Engineer: The target is a siderophore-interacting protein from Actinomycetes: MSRTGHRPGHLERIEEVLAGHRPEKVRYPIRVRRTEVVRTTTVGAGLLRVTLGGPGTEGFEAHSPIDHVKLLFPEPDGSLRLPEPDGDLLKWPRPAPTSREYTVRRYDPEAGEIDIDIAPHEGGLASDWAQRVRPGAVLHVAGPPGDMQDG

The starting minibinder is: GIVYYIPPGSPNNYYILRRLRNVLRGDEPGLTPADFDFFLYDPKTGEYVKITFDEAIDKLLEYLEAQ

Predicted complex (target, then binder):
């Protein structure tokens, strides 16, 4: 039983480590970008690599502390609720759009291409999307997220 | 789900651990440990290996304390 959950006392240790090891924040504006699928490939460990391109990738920079992005999906009725710029942050609609967070595996600034690796699994929204998607499909990408100072 | 890669020495590991702390506290509505997939870099093979939520916590703690 206990081996399937977190161990007692783990949370206290986690809080201590977080309090002592906060990295210095890098300040970059958070953007929502309209990208287009360029290709999908299968890569090591059975991951699906989705390569995103198009003019919406201009100015994208992958930096260590902000290597994650949100993929923003249309709702089942086809509607798309996108956040809007609010200075260096985003103002999110209510309710927020259906989204999934992923690591930016690679960014090629000369090609204007962003790679996202997706682990395939049954019933996963992004996994199912990546298996069906064709070149030219649109995907909105928010981020990388900047966490504000949070002690 | 949410996919995180966990290399040693990345400052991103702080933000991952903080989010997992919030999930454990119930401060992430609609998220549970089952919503995450974690991949740990194995320097012997040069490949990422899938690990459990508890293993990810342990590794994140180890990596952050080594920095």
């Amino acid at each position: 039983m206990s081996r399937t959950g977190h161990r007692p006392g783990h949370l206290e240790r986690i809080e201590e480590v977080l309090a002592g090891h906060r990295p210095e924040k890098v300040r970059y504006p958070i953007r929502v970008r309209r990208t287009e699928v360029v290709r999908t490939t299968t890569v090591g460990a059975g991951l699906l690599r989705v390569t995103l391109g198009g003019p919406g990738t201009e100015g994208f920079e992958a930096h260590s502390p902000i290597d994650h992005v949100k993929l923003l999906f249309p709702e089942p009725d086809g509607s798309l609720r996108l956040p809007e710029p609010d200075g260096d942050l985003l103002k999110w609609p209510r309710p927020a759009p259906t989204s999934r967070e992923y690591t930016v595996r690679r960014y090629d600034p000369e090609a204007g291409e962003i790679d996202i690796d997706i682990a395939p699994h049954e019933g996963g929204l992004a996994s199912d999307w990546a298996q069906r998607v064709r070149p030219g499909a649109v995907l909105h990408v928010a981020g990388p997220p900047g966490d504000m100072q949070d002690g | 789900g949410i996919v995180y890669y966990i290399p040693p020495g990345s400052p991103n590991n702080y933000y991952i651990l903080r989010r997992l702390r919030n999930v454990l506290r119930g401060d992430e509505p609609g998220l549970t440990p089952a919503d995450f997939d974690f991949f740990l870099y194995d320097p012997k093979t040069g490949e990422y290996v899938k690990i459990t939520f508890d293993e990810a916590i342990d590794k994140l703690l180890e990596y952050l304390e080594a920095q």

Analyst: All structures and changes in binding here are predicted rather than measured.

Engineer: The first variant combines V3H and Y5I in strand 1 with R25K in helix 1. On the target, the valine contacts Y102 and T103, the tyrosine L47, T103 and D117, and the arginine L11 and E15. What happens?

Analyst: It is a better predicted binder and becomes the working design. Binder H3 pairs its backbone with target E101 and T103, binder I5 makes a backbone hydrogen bond to T103, and the lysine keeps the arginine's partners. Improved strand pairing may explain the gain, though no single edit can be credited.

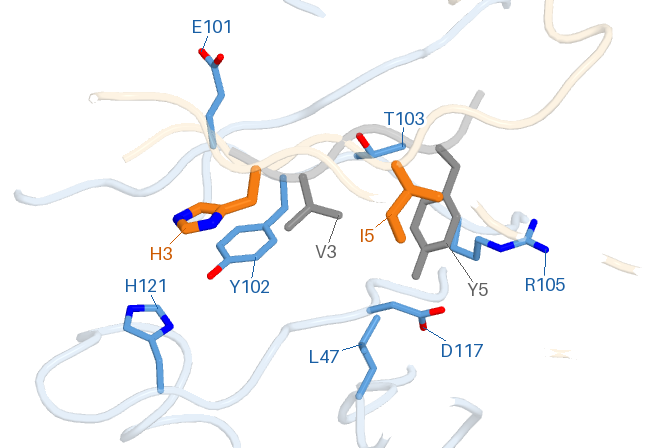
V3H and Y5I near target E101, Y102 and T103, with old side chains gray, new ones orange and target residues blue. Only one of the repeated predictions is pictured each time, with dashes for its possible hydrogen bonds; a bond that most other predictions lack is treated as absent in the text.

Engineer: What about P7D, at a loop proline with no lasting target contact?

Analyst: This variant is expected to be a much stronger binder, so the edit stays. The aspartate forms a salt bridge with target R105, and that charge pairing probably drives the gain.

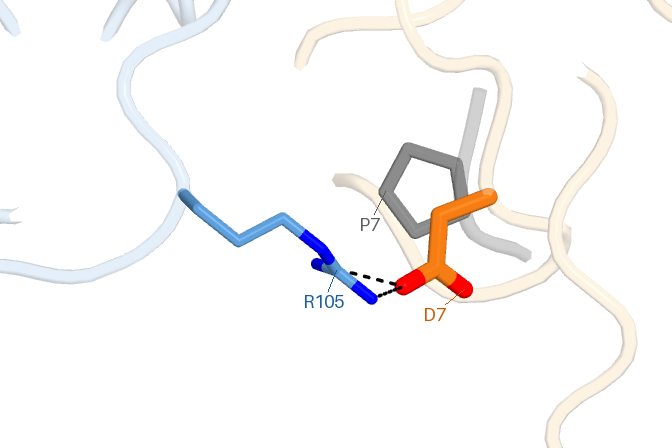
P7D beside target R105.

Engineer: D27K reverses a loop charge that has no regular partner on the target. Does it matter?

Analyst: Predicted binding is about the same, and the edit is dropped. The lysine finds no partner either, which likely explains the indifference.

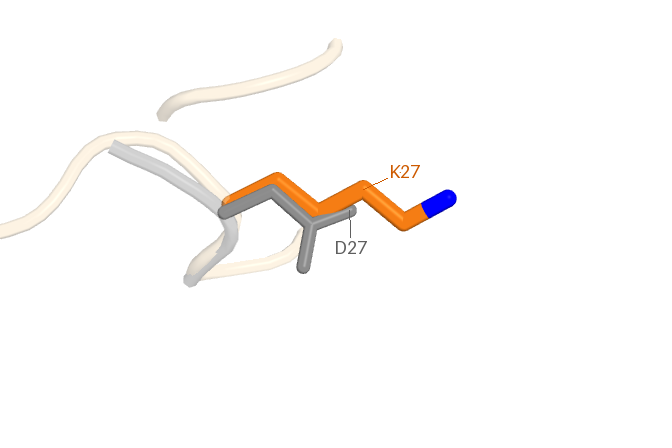
D27K, with no target residue near enough to show.

Engineer: In helix 2, L61N replaces a leucine lying against target R13, I14 and V17. How does that fare?

Analyst: It is expected to bind about equally well, so leucine stays. Asparagine keeps target R13 and V17 but loses I14, while helix 1 gains contacts with target L11 and V17, perhaps compensating.

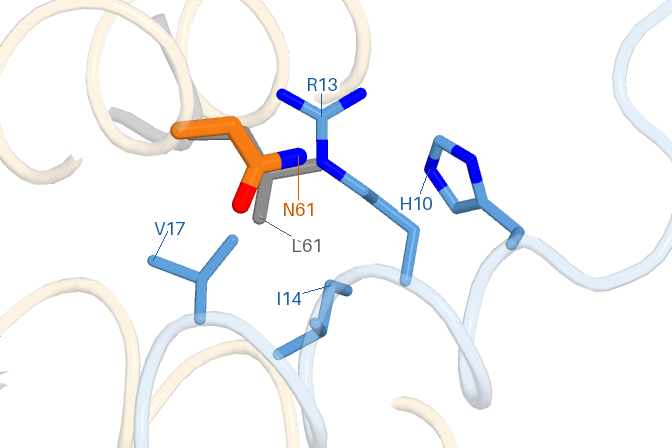
L61N near target R13, I14 and V17.

Engineer: And R19K in helix 1, where the arginine forms salt bridges with target E101 and D147?

Analyst: That gives a poorer predicted binder and is not kept. Lysine holds neither bridge despite its matching charge, suggesting that the site needs arginine's reach or its broad guanidinium group.

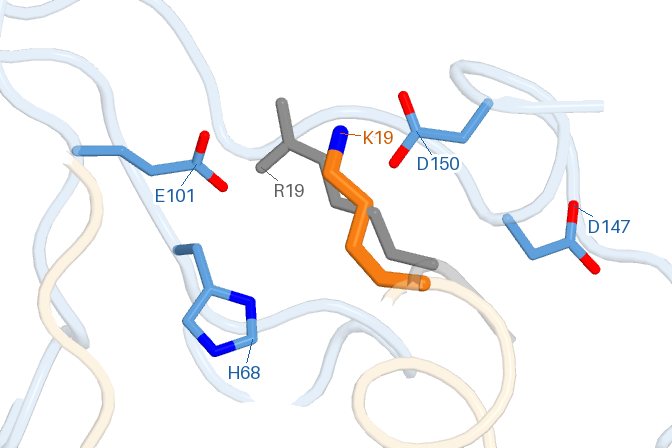
R19K near target E101 and D147.

Engineer: I5Y restores the original tyrosine in strand 1. The isoleucine currently touches target T103, R105 and D117, with a backbone hydrogen bond to T103. What follows?

Analyst: A much weaker binder is expected, so isoleucine remains. Tyrosine still meets target T103 and R105 but loses D117 and the backbone bond. Its large ring may keep the strand from seating closely.

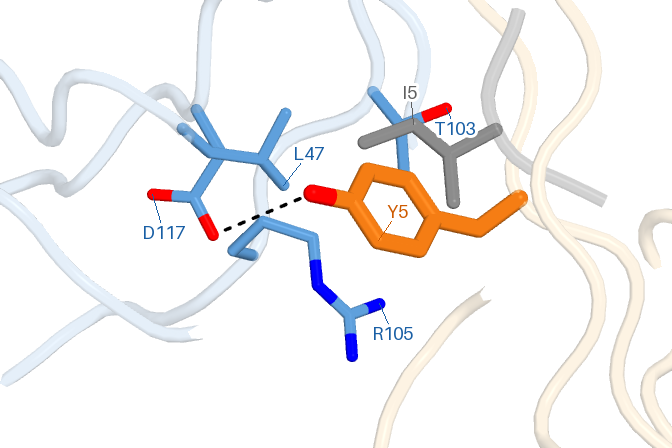
I5Y among target T103, R105 and D117.

Engineer: On the same strand, what does I2N do to an isoleucine resting on target E101?

Analyst: The variant is a far poorer predicted binder and is set aside. Asparagine hydrogen-bonds to the target backbone at E101, but binder G1 loses its backbone pairing there, and binder D7 loses its bridge to target R105. Beta-branched isoleucine favors strands, so it plausibly keeps this whole segment aligned.

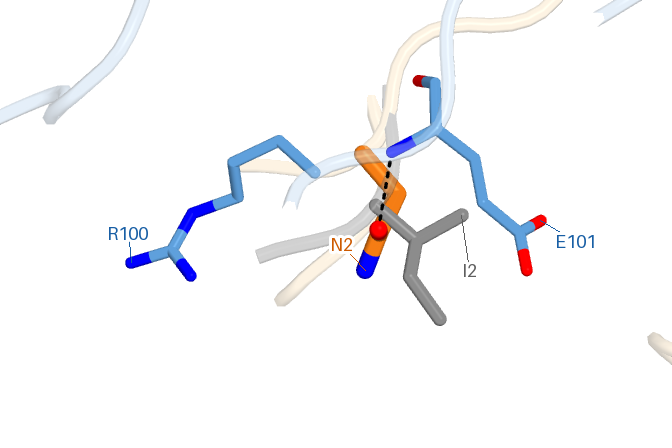
I2N beside target R100 and E101.

Engineer: F39W enlarges a strand 2 ring that touches target A119. What is the result?

Analyst: It is expected to be a stronger binder, and it becomes the working design. Tryptophan spans target L47 as well as A119, probably covering this nonpolar patch more fully.

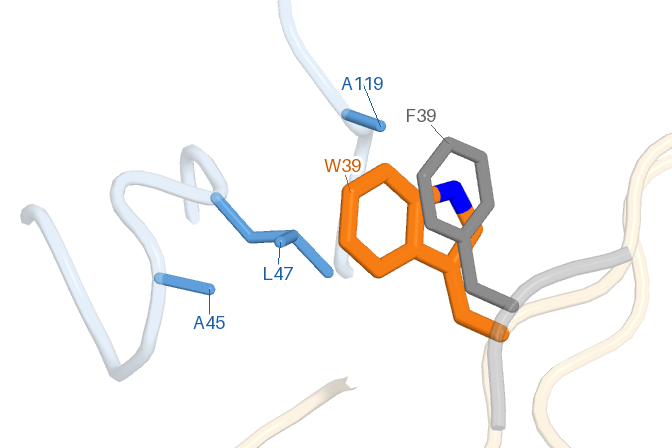
F39W near target L47 and A119.

Engineer: Next come G1A at the N terminus, Y48F in strand 3 and D58E in helix 2. The glycine pairs with the backbone of target E101. The tyrosine touches target V43, G44 and L47 and hydrogen-bonds to D117, while the aspartate hydrogen-bonds to target H10.

Analyst: Together they make a poorer predicted binder, and none is kept. Alanine preserves the pairing, and glutamate keeps target H10 while adding a salt bridge to R13. Phenylalanine loses target V43 and D117, so the missing hydroxyl is a suspect, although its effect is not isolated.

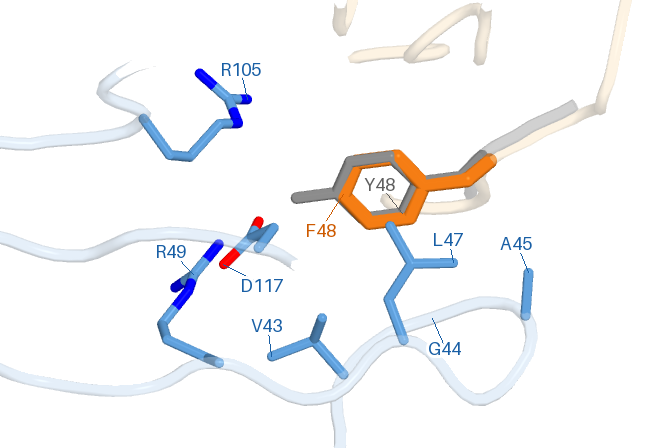
Y48F near target V43, L47 and D117.

Engineer: What about L61W, at the helix 2 leucine touching target R13, I14 and V17?

Analyst: The expectation is a weaker binder, so the working design stands. Tryptophan bonds to the backbone of target R13 but loses I14, and binder E65 loses target R13 and V17. Since asparagine gives up I14 without evident cost, bulk disturbing the neighboring glutamate seems the likelier cause.

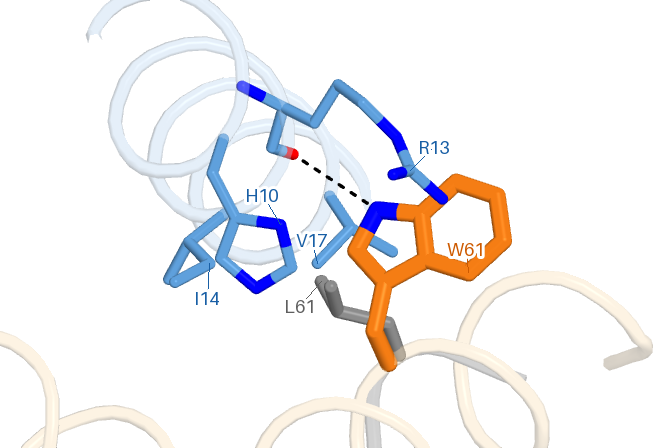
L61W against target R13, I14 and V17.

Engineer: Another variant joins N12H and Y14E in helix 1 with D54E in helix 2. The asparagine touches target D67, the tyrosine lies across target L18, H21, R22 and P23, and the aspartate has no stable contact.

Analyst: It is a much poorer predicted binder and is discarded. Histidine adds target P65, and binder E54 only grazes target H10. Of the tyrosine's partners, binder E14 retains just H21. Losing that broad aromatic surface may be the main cost among these edits.

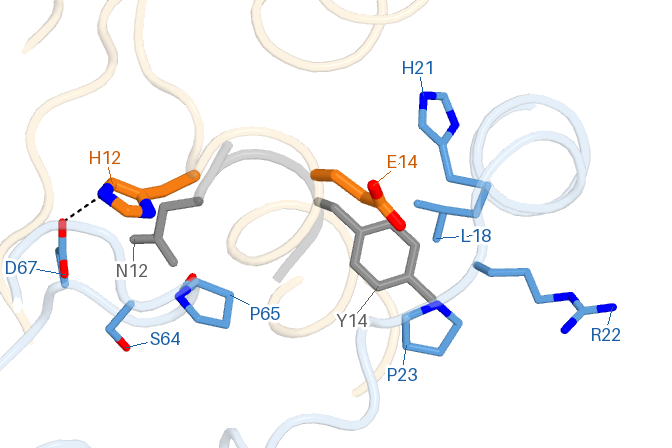
N12H and Y14E near target H21, P23, P65 and D67.

Engineer: How about P11S in helix 1, W39M in strand 2 and L64H in helix 2? The proline has no consistent partner, and the tryptophan covers target L47 and A119. The leucine meets target V17 and H21, with a backbone hydrogen bond to the latter.

Analyst: This combination is expected to be a weaker binder and is not adopted. Serine brushes target P65, methionine keeps only A119, and histidine only V17. Binder Y48 also loses its bond to target D117. Reduced nonpolar packing at either binder position 39 or 64 could be responsible.

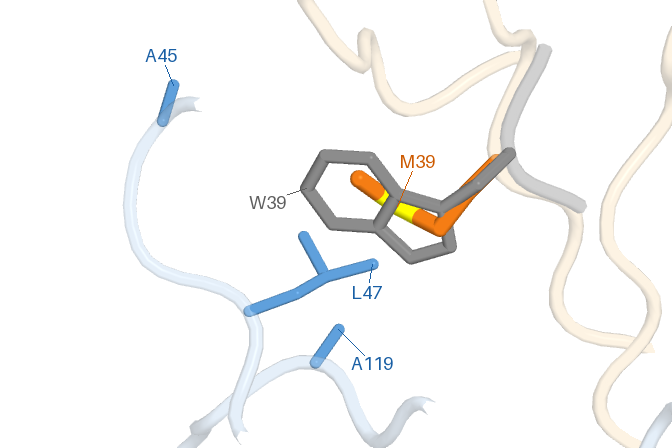
W39M near target L47 and A119.

Engineer: I5D puts a charge in strand 1, where isoleucine contacts target T103, R105 and D117. What is predicted?

Analyst: A far poorer binder is predicted, so isoleucine stays. Aspartate holds only target T103, binder G1 and I2 lose contacts with target E101, and binder H3 loses its pairing with T103. Aspartate is a poor strand former and may be repelled by target D117. Taken with the tyrosine result, this suggests a site for a compact, branched hydrophobe.

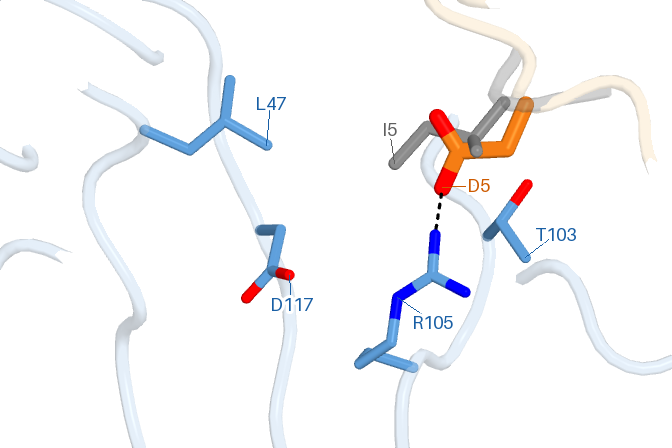
I5D among target T103, R105 and D117.

Engineer: Consider Y14L and R19H in helix 1 with I57Y in helix 2. The tyrosine covers target L18 and H21 through P23, the arginine bridges to target E101, and the isoleucine touches target I14.

Analyst: That variant is expected to be a much weaker binder and goes no further. Leucine keeps only target H21 and P23, histidine loses the bridge, and the new tyrosine trades target I14 for H10. The helix 1 losses echo earlier variants, but each edit's share is unknown.

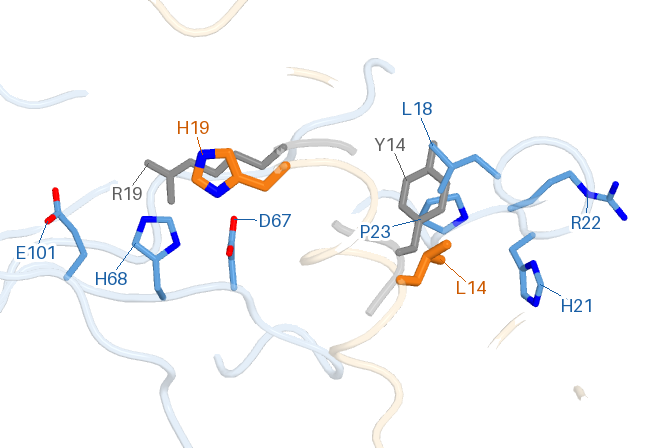
Y14L and R19H near target L18, H21, P23 and E101.

Engineer: What of Y4A in strand 1, Y48I in strand 3 and D58W in helix 2? Binder Y4 rests on target H68, binder Y48 contacts target V43, G44, L47 and D117, and the aspartate bonds to target H10.

Analyst: The result is a far poorer predicted binder, leaving the working design unchanged. Alanine just skims target T103, isoleucine retains only L47, and tryptophan touches H10 without the hydrogen bond. Binder I5 also slips off target T103 and R105. Removing both tyrosines may unsettle the sheet, though D58W could contribute.

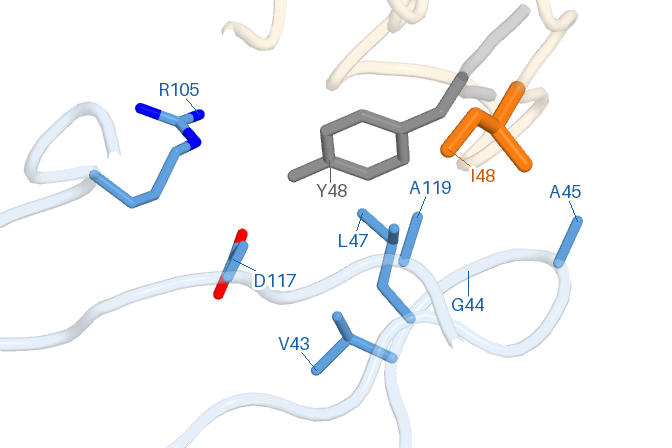
Y48I near target V43, G44, L47 and D117.

Engineer: L17F changes a helix 1 leucine nestled against target I14 and L18. How does it do?

Analyst: It is expected to be a weaker binder, so leucine is retained. The ring keeps both partners and adds target V17, but binder D58 loses its bond to target H10. The extra bulk may nudge helix 2 out of position.

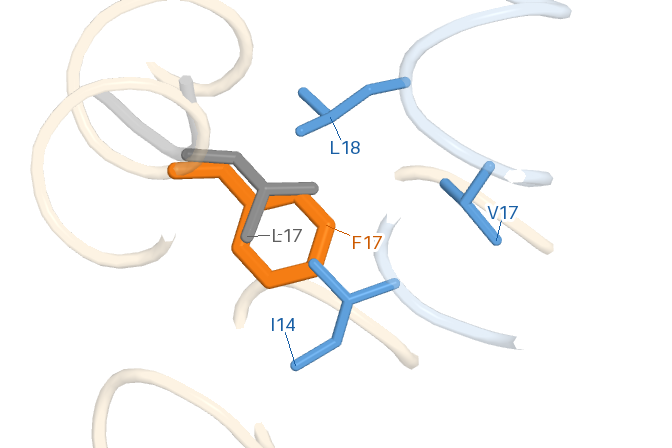
L17F against target I14, V17 and L18.

Engineer: And D7N, at the loop aspartate that bridges to target R105?

Analyst: This is a poorer predicted binder, and aspartate stays. The similarly sized but neutral asparagine makes only glancing contact with target R105, which suggests that charge is what matters.

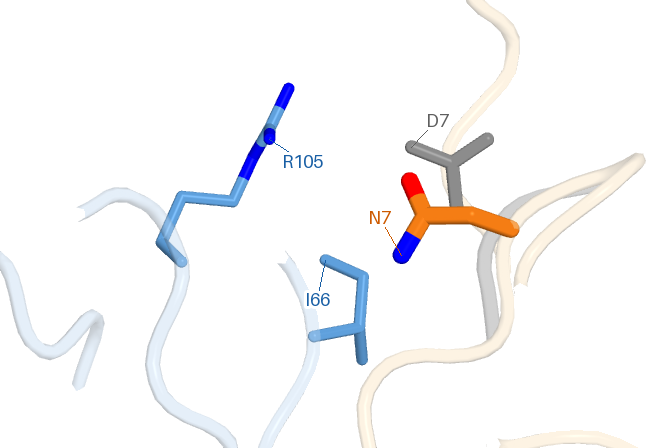
D7N near target I66 and R105.

Engineer: Which design is best overall?

Analyst: The working design carrying V3H, Y5I, P7D, R25K and F39W is a far better predicted binder than the start, with a confidently modelled interface. Its sequence is: GIHYIIDPGSPNNYYILRRLRNVLKGDEPGLTPADFDFWLYDPKTGEYVKITFDEAIDKLLEYLEAQ

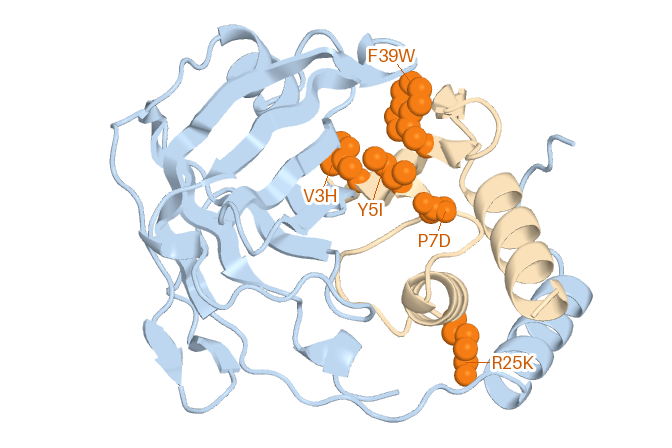
The final complex, with the target pale blue, the binder pale orange and side chains changed from the start as orange spheres.

Engineer: What does this target want from a binder?

Analyst: The predictions favor a first strand paired with the target backbone at E101 and T103, with branched hydrophobes at binder positions 2 and 5. They also favor aspartate at 7 facing target R105, arginine at 19 reaching target E101, and tryptophan at 39 covering target L47 and A119.

Binder Y4, Y14, Y48 and L64 look worth keeping for their packing, though that evidence comes from combined edits, as does the support for H3 and K25. The helices meet the target's I14, V17 and L18 with medium-sized aliphatic side chains, although binder position 61 tolerates asparagine.

On the binder, the predictions argue against asparagine at 2, tyrosine or aspartate at 5, removing the charge at 7, shortening the side chain at 19, and bulky aromatics at 17 or 61.